# Designing a nanobody against HypD

The target is the hydrogenase maturation factor HypD from Rhodobacter capsulatus.

Target sequence: MKFASEFRDPALAKGLLAEIARLADQIGATAEKPVHIMEICGGHTHSIFRYGLDKLIHPGIEFIHGPGCPVCVLPRARVDECIEIAGRPEVIFCTFGDAMRVPGSKLSLMQAKAAGADIRMVYSPLDALELARRNPGREVVFFGLGFETTTPSTALAIQQAAREGLANFSVFCNHITVPEPIRALLDDPYMRLDGFIGPGHVSMVIGIHPYDFIAEDYGKPLVVAGFEPTDLLQSVLMVLRQISQGRAAIENQYARVVPEHGNRVSLAAIADVYERRPSFEWRGLGEIDASGLRIRAAYRAHDAEEKFGVGYAGQRAAVEEAEGCACGAVMTGRMKPVACAQFGKGCTPEMPLGALMVSSEGACAAYWQYGGARAAE

Starting nanobody, numbered sequentially rather than by an antibody scheme: QVQLQESGGGLVQPGGSLRLSCAASGFTFSSYGMSWVRQAPGEGREWVSSISYSGSSTYYADSVKGRFTIARDNVKNTLYLLMDSLKSDDTAVYYCAKDMYSSWLGPFDYWGQGTQVTVSS

Predicted starting complex, target first:
């Protein structure tokens, strides 16, 4: 059984693979001198490994797994700050499930829950808002984690809490933006990136024009892609066409879903609630200017950093990565997950040492789930 | 701290010209799109013009096309609006607005205090 035959349209997939191979050969791409294409979004990373696109595609094409998984870039220090807040007896700490297993310096949120902290898994910021209504004697704190796909719903919950005068709801804001880490990666003299698969879900919110600097300033093509295997194959083909033609532009393969200028209502909510932090820490990437969001002074009553004096409102301690964890090298494309000394030994999905092993969208988790089984085949 | 400071407004006769400036500080000016938005007395805010982060793309509301020119100086961190052939309908407070991203259509995360433009004989 071939992975291409598992696609919704196997004939289209075979045609796309053939054309990709033709252009890769025309460009002179080989396993020794590959074309490096970064998929920014963790959803694309997951789809690539699930359908084996990394194995089906021409050996001169190398995928680089980008920083578009918010759990994957969550610093240990931010996990420690979550645990500090959640350890307060008055606090109900609400988080998405994926974040619960990310290692802090001593504990994960899941381990803190087992030790007695009132930590609850929620599926939206509205669940946390409802908890605050039902528990007026408690402080309900929502962990605001994610890129622009999730930022609007958190903003709407903050706006609603303010309208209701709901004083016991706050957000520990760890919302981040997509363009700024891409610029940081392109400025890294050790990074060699020839093109990009742009995020599908983030781009539904922000549109395609926030990426214009990638083409204009760095001369690199970016294609905003859907998540179906044929969407990804078509997007790779579009990147290769630009490279073969010596051009760089931002193209929208996912135009059936992604509006050119994004979602105006969502963007208005983001601009109302948040402002950019001067600098923000990214696990494996360091400090990146203007890449994190903080809650505006107008909504200060709903800012957990201000309310509890933690994080950027408090004194931040330097927190080193776990000994032997190579998350930074994997995220920047300097190392494959299987080359990490801890992979499958000290770092497993059940016992993750690093953040990339936690989410199914993380490169290490994807290799664990799909890479080993497919390699044995 | 992000600051946007408009200047160059004033009283002018119909058909006259003005040059508005917006001095920016507290952020990397060259990373973000910028816009001019105006508000006449008793009216809502009206988008006037936008410019991309590099200055490579400019956009204008239909009501000002051909009369207004937006520009930016990324070395001096200054946004400009050159207004020619002014009409009484151009009377408004003019605001400088920072795009949250490198694009040009918003959202706008910071606004200046505004500068008054009055067109009357």
């Amino acid at each position: 059984m071939k992975f291409a035959s598992e696609f919704r349209d196997p004939a289209l997939a075979k045609g796309l693979l053939a054309e990709i191979a033709r252009l890769a050969d025309q460009i002179g791409a080989t396993a020794e001198k590959p074309v490096h294409i970064m998929e920014i979004c963790g959803g694309h990373t997951h789809s690539i490994f699930r359908y084996g696109l990394d194995k089906l595609i021409h050996p001169g094409i190398e995928f680089i797994h980008g920083p578009g998984c918010p759990v994957c870039v969550l610093p240990r220090a931010r996990v420690d700050e979550c645990i500090e807040i959640a350890g307060r007896p008055e606090v109900i700490f609400c988080t998405f499930g994926d974040a619960m297993r990310v290692p802090g310096s001593k504990l994960s949120l899941m381990q803190a829950k087992a030790a007695g902290a009132d930590i609850r898994m929620v599926y939206s910021p509205l669940d946390a808002l409802e908890l605050a209504r039902r528990n007026p004697g408690r402080e309900v704190v929502f962990f605001g984690l994610g890129f622009e796909t999730t930022t609007p719903s958190t903003a709407l919950a903050i706006q609603q809490a303010a309208r209701e005068g709901l004083a016991n709801f706050s957000v520990f804001c760890n919302h981040i933006t997509v363009p700024e880490p891409i610029r940081a990666l392109l400025d890294d003299p050790y990074m060699r990136l020839d093109g990009f698969i742009g995020p599908g879900h983030v781009s539904m919110v922000i549109g395609i024009h926030p990426y214009d600097f990638i083409a204009e300033d760095y001369g690199k093509p970016l294609v905003v892609a859907g998540f179906e295997p044929t969407d990804l194959l078509q997007s790779v083909l579009m990147v290769l066409r630009q490279i073969s033609q010596g051009r760089a532009a931002i193209e929208n393969q996912y135009a059936r879903v992604v509006p050119e200028h994004g979602n105006r209502v969502s963007l208005a909510a983001i601009a109302d609630v948040y402002e950019r932090r001067p600098s923000f820490e990214w696990r494996g990437l360091g400090e990146i200017d203007a890449s994190g969001l903080r809650i505006r002074a107008a909504y200060r009553a709903h800012d957990a950093e201000e309310k509890f004096g933690v994080g950027y409102a408090g004194q931040r301690a330097a927190v080193e990565e776990a000994e032997g964890c190579a998350c930074g090298a994997v995220m920047t494309g300097r190392m494959k997950p299987v080359a990490c000394a801890q992979f499958g030994k000290g770092c497993t999905p059940e016992m993750p040492l690093g953040a990339l092993m936690v989410s199914s969208e993380g490169a290490c988790a994807a290799y664990w789930q799909y890479g080993g089984a497919r390699a044995a085949e | 701290q992000v600051q946007l400071q408009e200047s160059g407004g004033g009283l002018v006769q119909p058909g006259g010209s003005l040059r508005l400036s917006c001095a920016a500080s507290g952020f990397t000016f060259s990373s973000y799109g910028m816009s001019w938005v105006r508000q006449a007395p008793g009216e809502g805010r009206e988008w006037v013009s936008s410019i991309s982060y590099s200055g490579s793309s400019t956009y204008y509301a239909d009501s000002v096309k051909g009369r207004f020119t937006i520009a930016r100086d990324n070395v001096k961190n200054t946004l400009y609006l050159l207004m020619d052939s002014l009409k009484s309908d151009d009377t408004a407070v003019y605001y400088c607005a920072k795009d949250m991203y490198s694009s040009w259509l918003g959202p706008f995360d910071y606004w200046g205090q505004g500068t008054q433009v009055t067109v009357s004989s």

Every statement about binding here rests on computed assessments of predicted structures, with nothing measured.

## The CDR3 contact surface

Trial 1 mutates the binder's Tyr101 to Glu and Tyr110 to Asp, both in CDR3. Tyr101 hydrogen-bonds to HypD's Glu148 and rests against its Pro179, Ile206 and Pro210, while Tyr110 hydrogen-bonds to its Glu275. Predicted affinity falls sharply, and the model cannot place the binder reliably. Both mutations put a negative charge where a glutamate was the partner, so repulsion and lost ring packing are plausible causes. The starting design remains the template, the best design so far, on which the next trial builds.

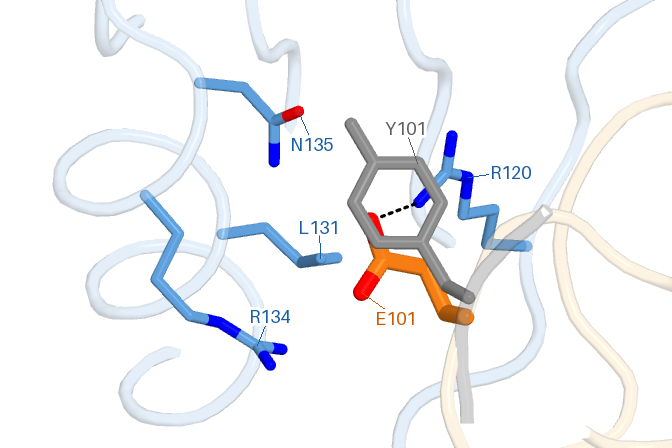
Tyr101 to Glu, with the old binder laid onto the new pose: old side chain gray, new one orange, and HypD's Arg120, Leu131, Arg134 and Asn135 blue. These views use one predicted model apiece and draw its polar contacts as dashes; some don't hold up in repeat predictions, and the text doesn't count them.

Trial 2 changes Met100 to Leu, Ser102 to Tyr and Leu105 to Ser. Met100 touches the target's Ile270 and Leu293, Ser102 hydrogen-bonds to the backbone of its Pro210, and Leu105 lies against its His261. The calculation strongly disfavors this design. No dependable pose emerges, so crowding at 102 and lost packing at 100 or 105 are only guesses.

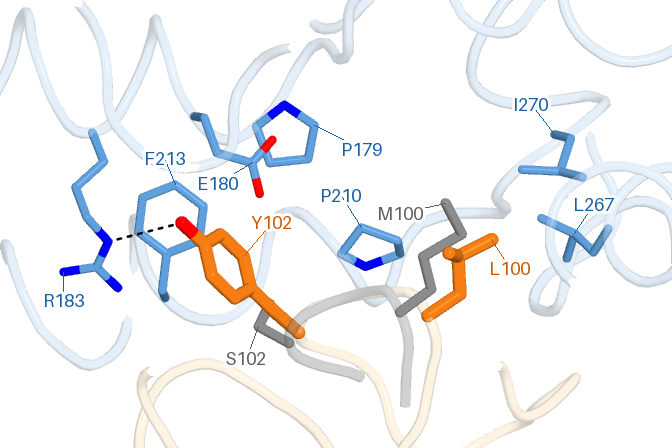
Ser102 to Tyr and Met100 to Leu, with HypD's Pro179, Pro210, Phe213 and Ile270.

## CDR2 and the helix at Glu216

Trial 3 mutates Ser54 to Arg and Ser57 to Lys in CDR2. Ser54 hydrogen-bonds to HypD's Glu216, and Ser57 has no steady partner. Predicted binding is improved, and this design becomes the template. Arg54 forms a salt bridge with the target's Asp217 and hydrogen-bonds to the Glu216 backbone, while Lys57 pairs with the Glu216 side chain. Matching this acidic patch with positive charge probably outweighs the loss of a hydrogen bond from the binder's Ser56, though neither mutation is tested alone.

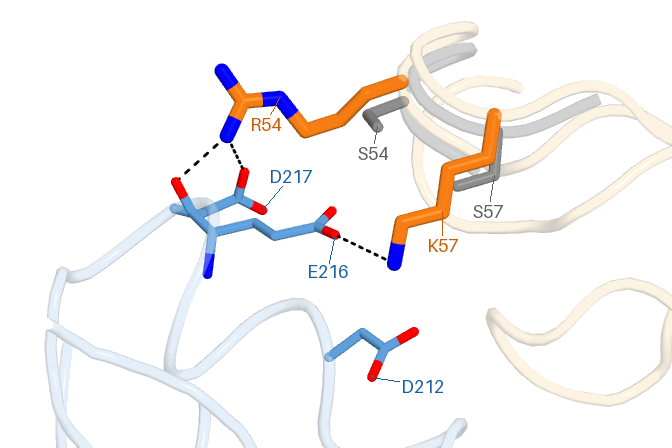
Ser54 to Arg and Ser57 to Lys, with HypD's Asp212, Glu216 and Asp217.

## Around Arg183, His209 and His261

Trial 4 combines Ser31 to Asp in CDR1 with Leu105 to Glu. Ser31 only grazes HypD's Arg183; Leu105 contacts its His261 and makes a backbone hydrogen bond to its Arg264. Predicted binding is essentially unchanged, so the template stays. Asp31 gains a salt bridge to Arg183 and Glu105 a hydrogen bond to His261, but the binder's Trp104 leaves that histidine. The cost of stripping water from the new charges may cancel their benefit.

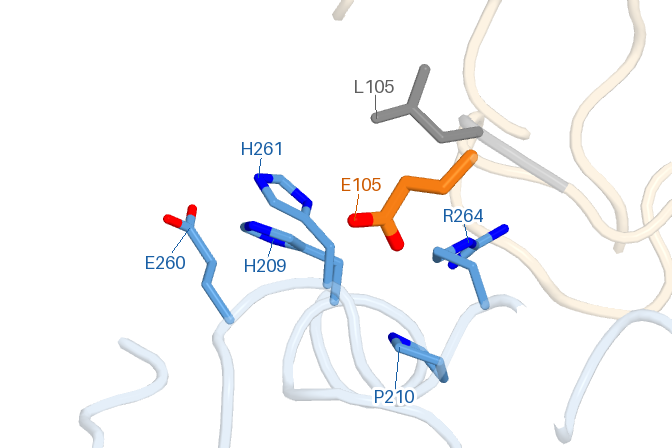
Leu105 to Glu, with HypD's His209, His261 and Arg264.

Trial 5 makes a single mutation, Ser103 to Thr, where CDR3 meets the target's helical His209 and Pro210. The design performs about as well as the template in silico and is not kept. Threonine touches the same residues, suggesting there is room for its extra methyl group.

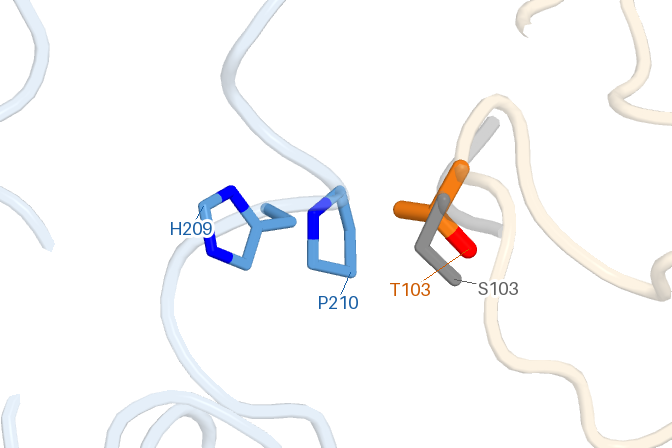
Ser103 to Thr, with HypD's His209 and Pro210.

Trial 6 again changes Ser31 to Asp, near HypD's Arg183, now with Leu105 to Tyr, beside its His261. Predicted affinity holds about level, and the template is retained. The Arg183 salt bridge reappears, and Tyr105 lies against the target's His209 and His261 while hydrogen-bonding to the backbones of its Ile206 and Glu260. The binder's Trp104 again loses His261, which may offset these gains.

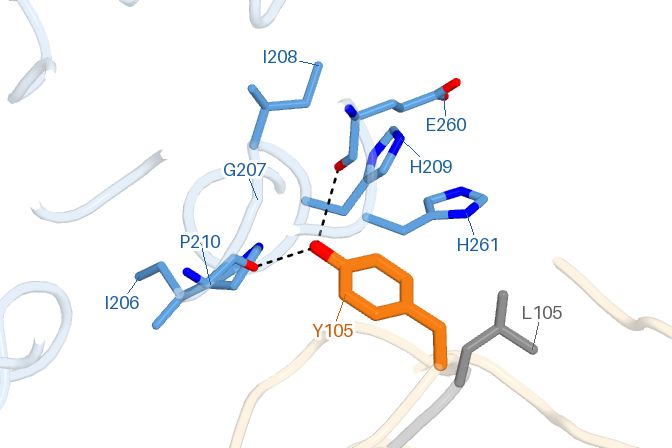
Leu105 to Tyr, with HypD's Ile206, His209, Glu260 and His261.

## The nonpolar surface around Ile206 and Ile270

Trial 7 mutates Tyr101 to Val and Gly106 to Trp. Tyr101 reaches across nonpolar HypD residues to Glu148, and Gly106 makes a backbone hydrogen bond to the target's Arg264. By the model, this design is far less likely to bind, and its placement is uncertain. Valine, like glutamate earlier, lacks tyrosine's ring and hydroxyl, but a bulky tryptophan replacing glycine could also distort the loop.

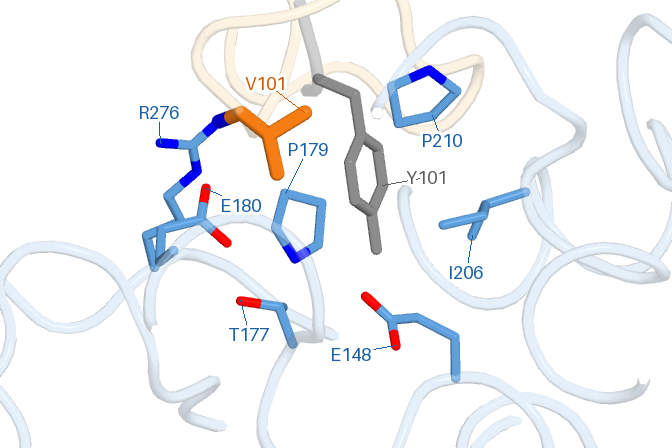
Tyr101 to Val, with HypD's Glu148, Pro179, Ile206 and Pro210.

Trial 8 pairs Met100 to Phe with Leu105 to Tyr. In the current template, Met100 touches HypD's Ile270 and Ala271, and Leu105 its His261. The pair outperforms the template in silico and is carried forward. Phe100 fits against the target's Ile270, Arg276 and Leu293, preserving a backbone hydrogen bond to Arg276, while Tyr105 contacts its His209, His261 and Ile206 backbone. Since Tyr105 brought no clear gain in trial 6, the broad phenyl ring at 100 is the likelier contributor, although the two may cooperate.

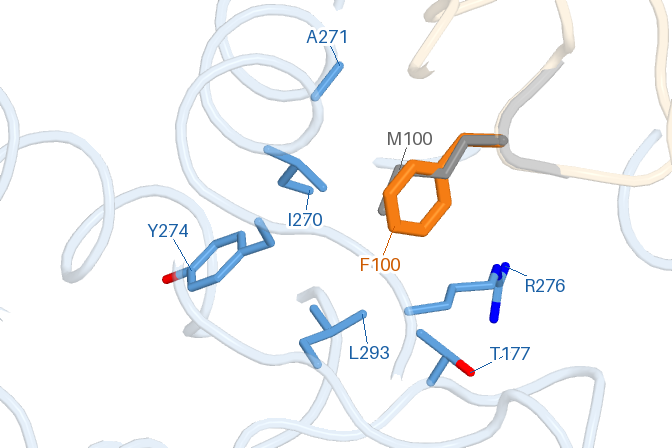
Met100 to Phe, with HypD's Ile270, Ala271, Arg276 and Leu293.

Trial 9 changes Lys57 to His, Ser103 to Gln and Tyr105 to Thr. Lys57 now forms salt bridges with HypD's Asp212 and Glu216, Ser103 touches its His209, and Tyr105 spans His209 and His261. Predicted binding is reduced. His57 scarcely reaches Glu216 and Thr105 leaves both histidines, although Gln103 contacts the target's His209 and Pro210. Lost charge pairing, lost ring packing or both could be responsible.

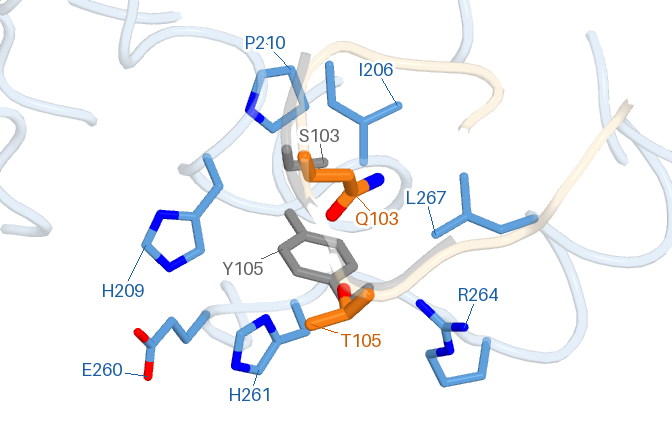
Tyr105 to Thr and Ser103 to Gln, with HypD's His209, Pro210, His261 and Arg264.

Trial 10 mutates Phe100 to Gln and Pro107 to Asp. Phe100 covers the target's Ile270 and Leu293, and Pro107 sits on its helical Leu267 and Ala271. Predicted affinity drops steeply, with no trustworthy bound arrangement. Polar side chains probably suit this greasy surface poorly, and removing proline may also loosen CDR3.

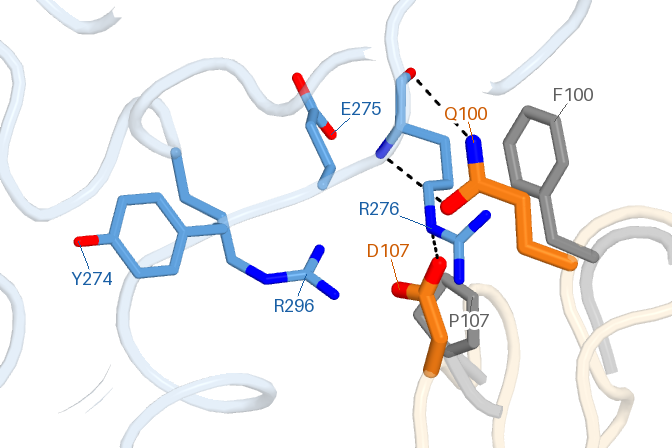
Phe100 to Gln and Pro107 to Asp, with the old binder laid onto the new pose and HypD's Tyr274, Glu275, Arg276 and Arg296 drawn.

## CDR1 and the surroundings of His209

Trial 11 combines Thr28 to Lys, Ser31 to Asp and Ser103 to Thr. Neither CDR1 residue has a steady contact in this template, and Ser103 touches HypD's His209. The calculation favors the combination, which becomes the template. Asp31 pairs with the target's Arg183, and Thr103 contacts its His209 and Pro210, while the binder's Ser102 loses its hydrogen bond to Pro210. Lys28 finds no steady partner. Asp31 and Thr103 made the same contacts earlier without a clear gain, so contacts alone do not explain this result.

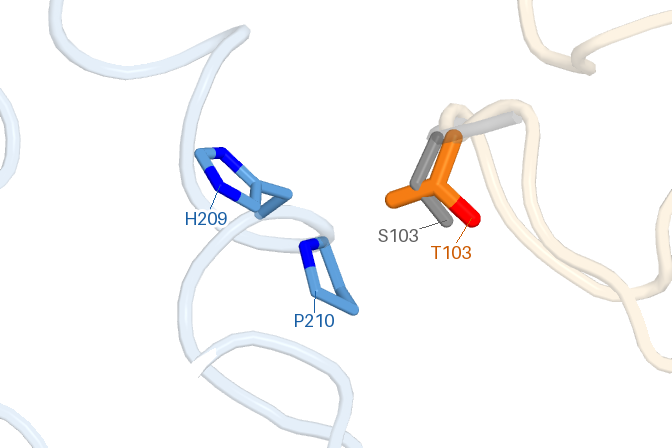
Ser103 to Thr, shown beside HypD's His209 and Pro210.

Trial 12 changes Phe100 to Ile and Tyr105 to Glu. The first ring contacts HypD's Ile270, Arg276 and Leu293, the second its His209 and His261. The design underperforms badly in silico. Ile100 packs only against Ile270, Glu105 has just a backbone hydrogen bond to the target's Arg264, and the binder's Tyr32, Tyr101 and Thr103 each lose some packing. Nonpolar character alone may not suffice at 100, where a branched side chain could fit poorly, but Glu105 may share the blame.

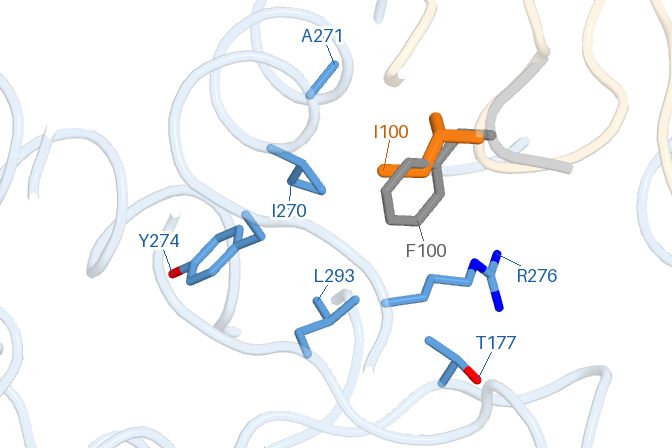
Phe100 to Ile, with HypD's Ile270, Arg276 and Leu293.

Trial 13 mutates Tyr59 to Trp, at a CDR2 position with no steady contact, and Tyr105 to Glu, against the same target histidines. Predicted affinity falls. Trp59 stays unengaged, while Glu105 hydrogen-bonds to HypD's His261 and forms a salt bridge with its Arg264. These gains apparently do not make up for lost packing on His209 and the lost pairing of the binder's Lys57 with the target's Asp212.

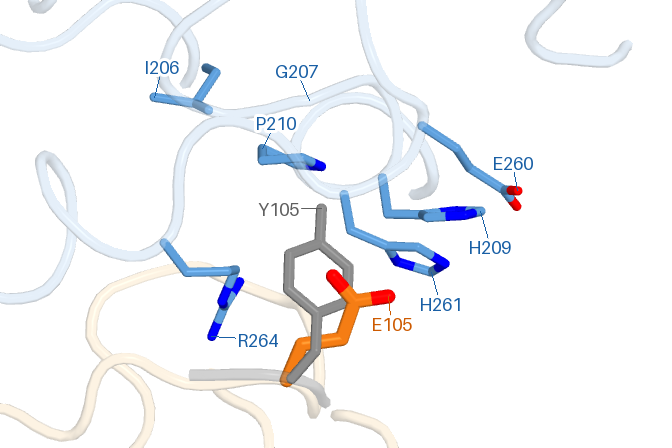
Tyr105 to Glu, with HypD's His209, His261 and Arg264.

Trial 14 joins Gly33 to Tyr in CDR1 with Tyr105 to Glu. Gly33 has no steady partner, and Tyr105 rests on HypD's His209 and His261. This design is less likely to bind, by the model. Tyr33 hydrogen-bonds to the target's Asp212, and Glu105 repeats its contacts from trial 13, but the binder's Tyr53 loses its hydrogen bonds to HypD's Glu216 and Asp217. A disturbed CDR2 or the missing ring at 105 may account for the decline.

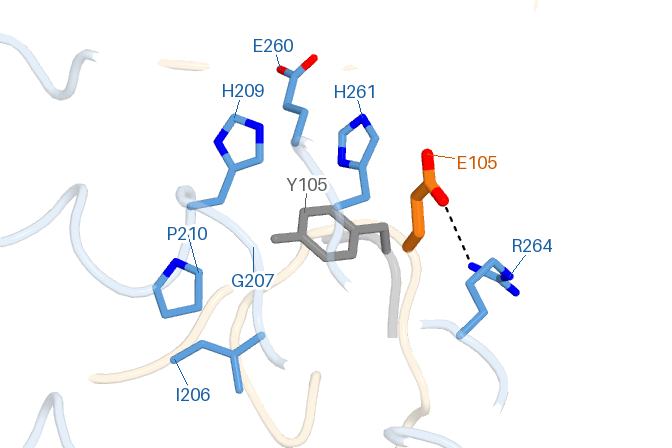
Tyr105 to Glu, with HypD's Ile206, His209, His261 and Arg264.

## The whole interface

The best design is that of trial 11, with predicted binding greatly improved over the start. It carries Thr28 to Lys, Ser31 to Asp, Ser54 to Arg, Ser57 to Lys, Met100 to Phe, Ser103 to Thr and Leu105 to Tyr, and its interface is modelled with confidence.

Final sequence: QVQLQESGGGLVQPGGSLRLSCAASGFKFSDYGMSWVRQAPGEGREWVSSISYRGSKTYYADSVKGRFTIARDNVKNTLYLLMDSLKSDDTAVYYCAKDFYSTWYGPFDYWGQGTQVTVSS

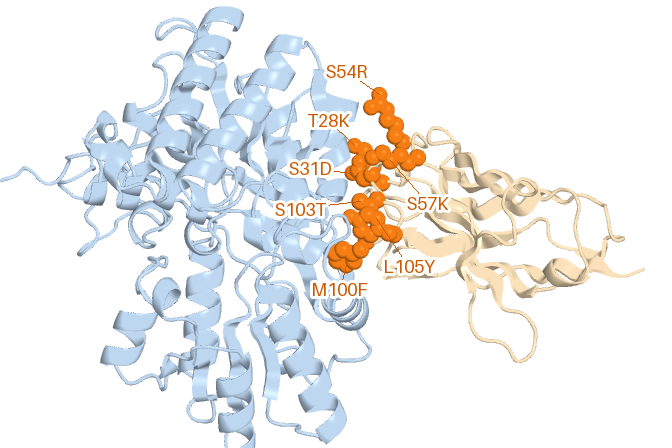
The final complex, with HypD pale blue, the binder pale orange and side chains that differ from the start as orange spheres.

Against HypD, the predictions favor an aromatic CDR3: Phe100 on the target's Ile270 and Leu293, Tyr101 reaching its Glu148, and Tyr105 against its histidines, supported by Pro107 on the nonpolar helix face and Tyr110 at Glu275. They also favor positive side chains at binder positions 54 and 57, which join Tyr53 opposite the acidic helix. Asp31 and Thr103 fit, but accompany a predicted gain only when combined with Lys28 on the later template.

The calculation disfavors designs that put acids at 101 and 110, place polar residues at 100 and 107, or remove the established CDR3 rings. Those mutations came in groups, so each position's share is uncertain. A new salt bridge or hydrogen bond does not guarantee higher predicted affinity, especially when neighboring contacts are lost along the way.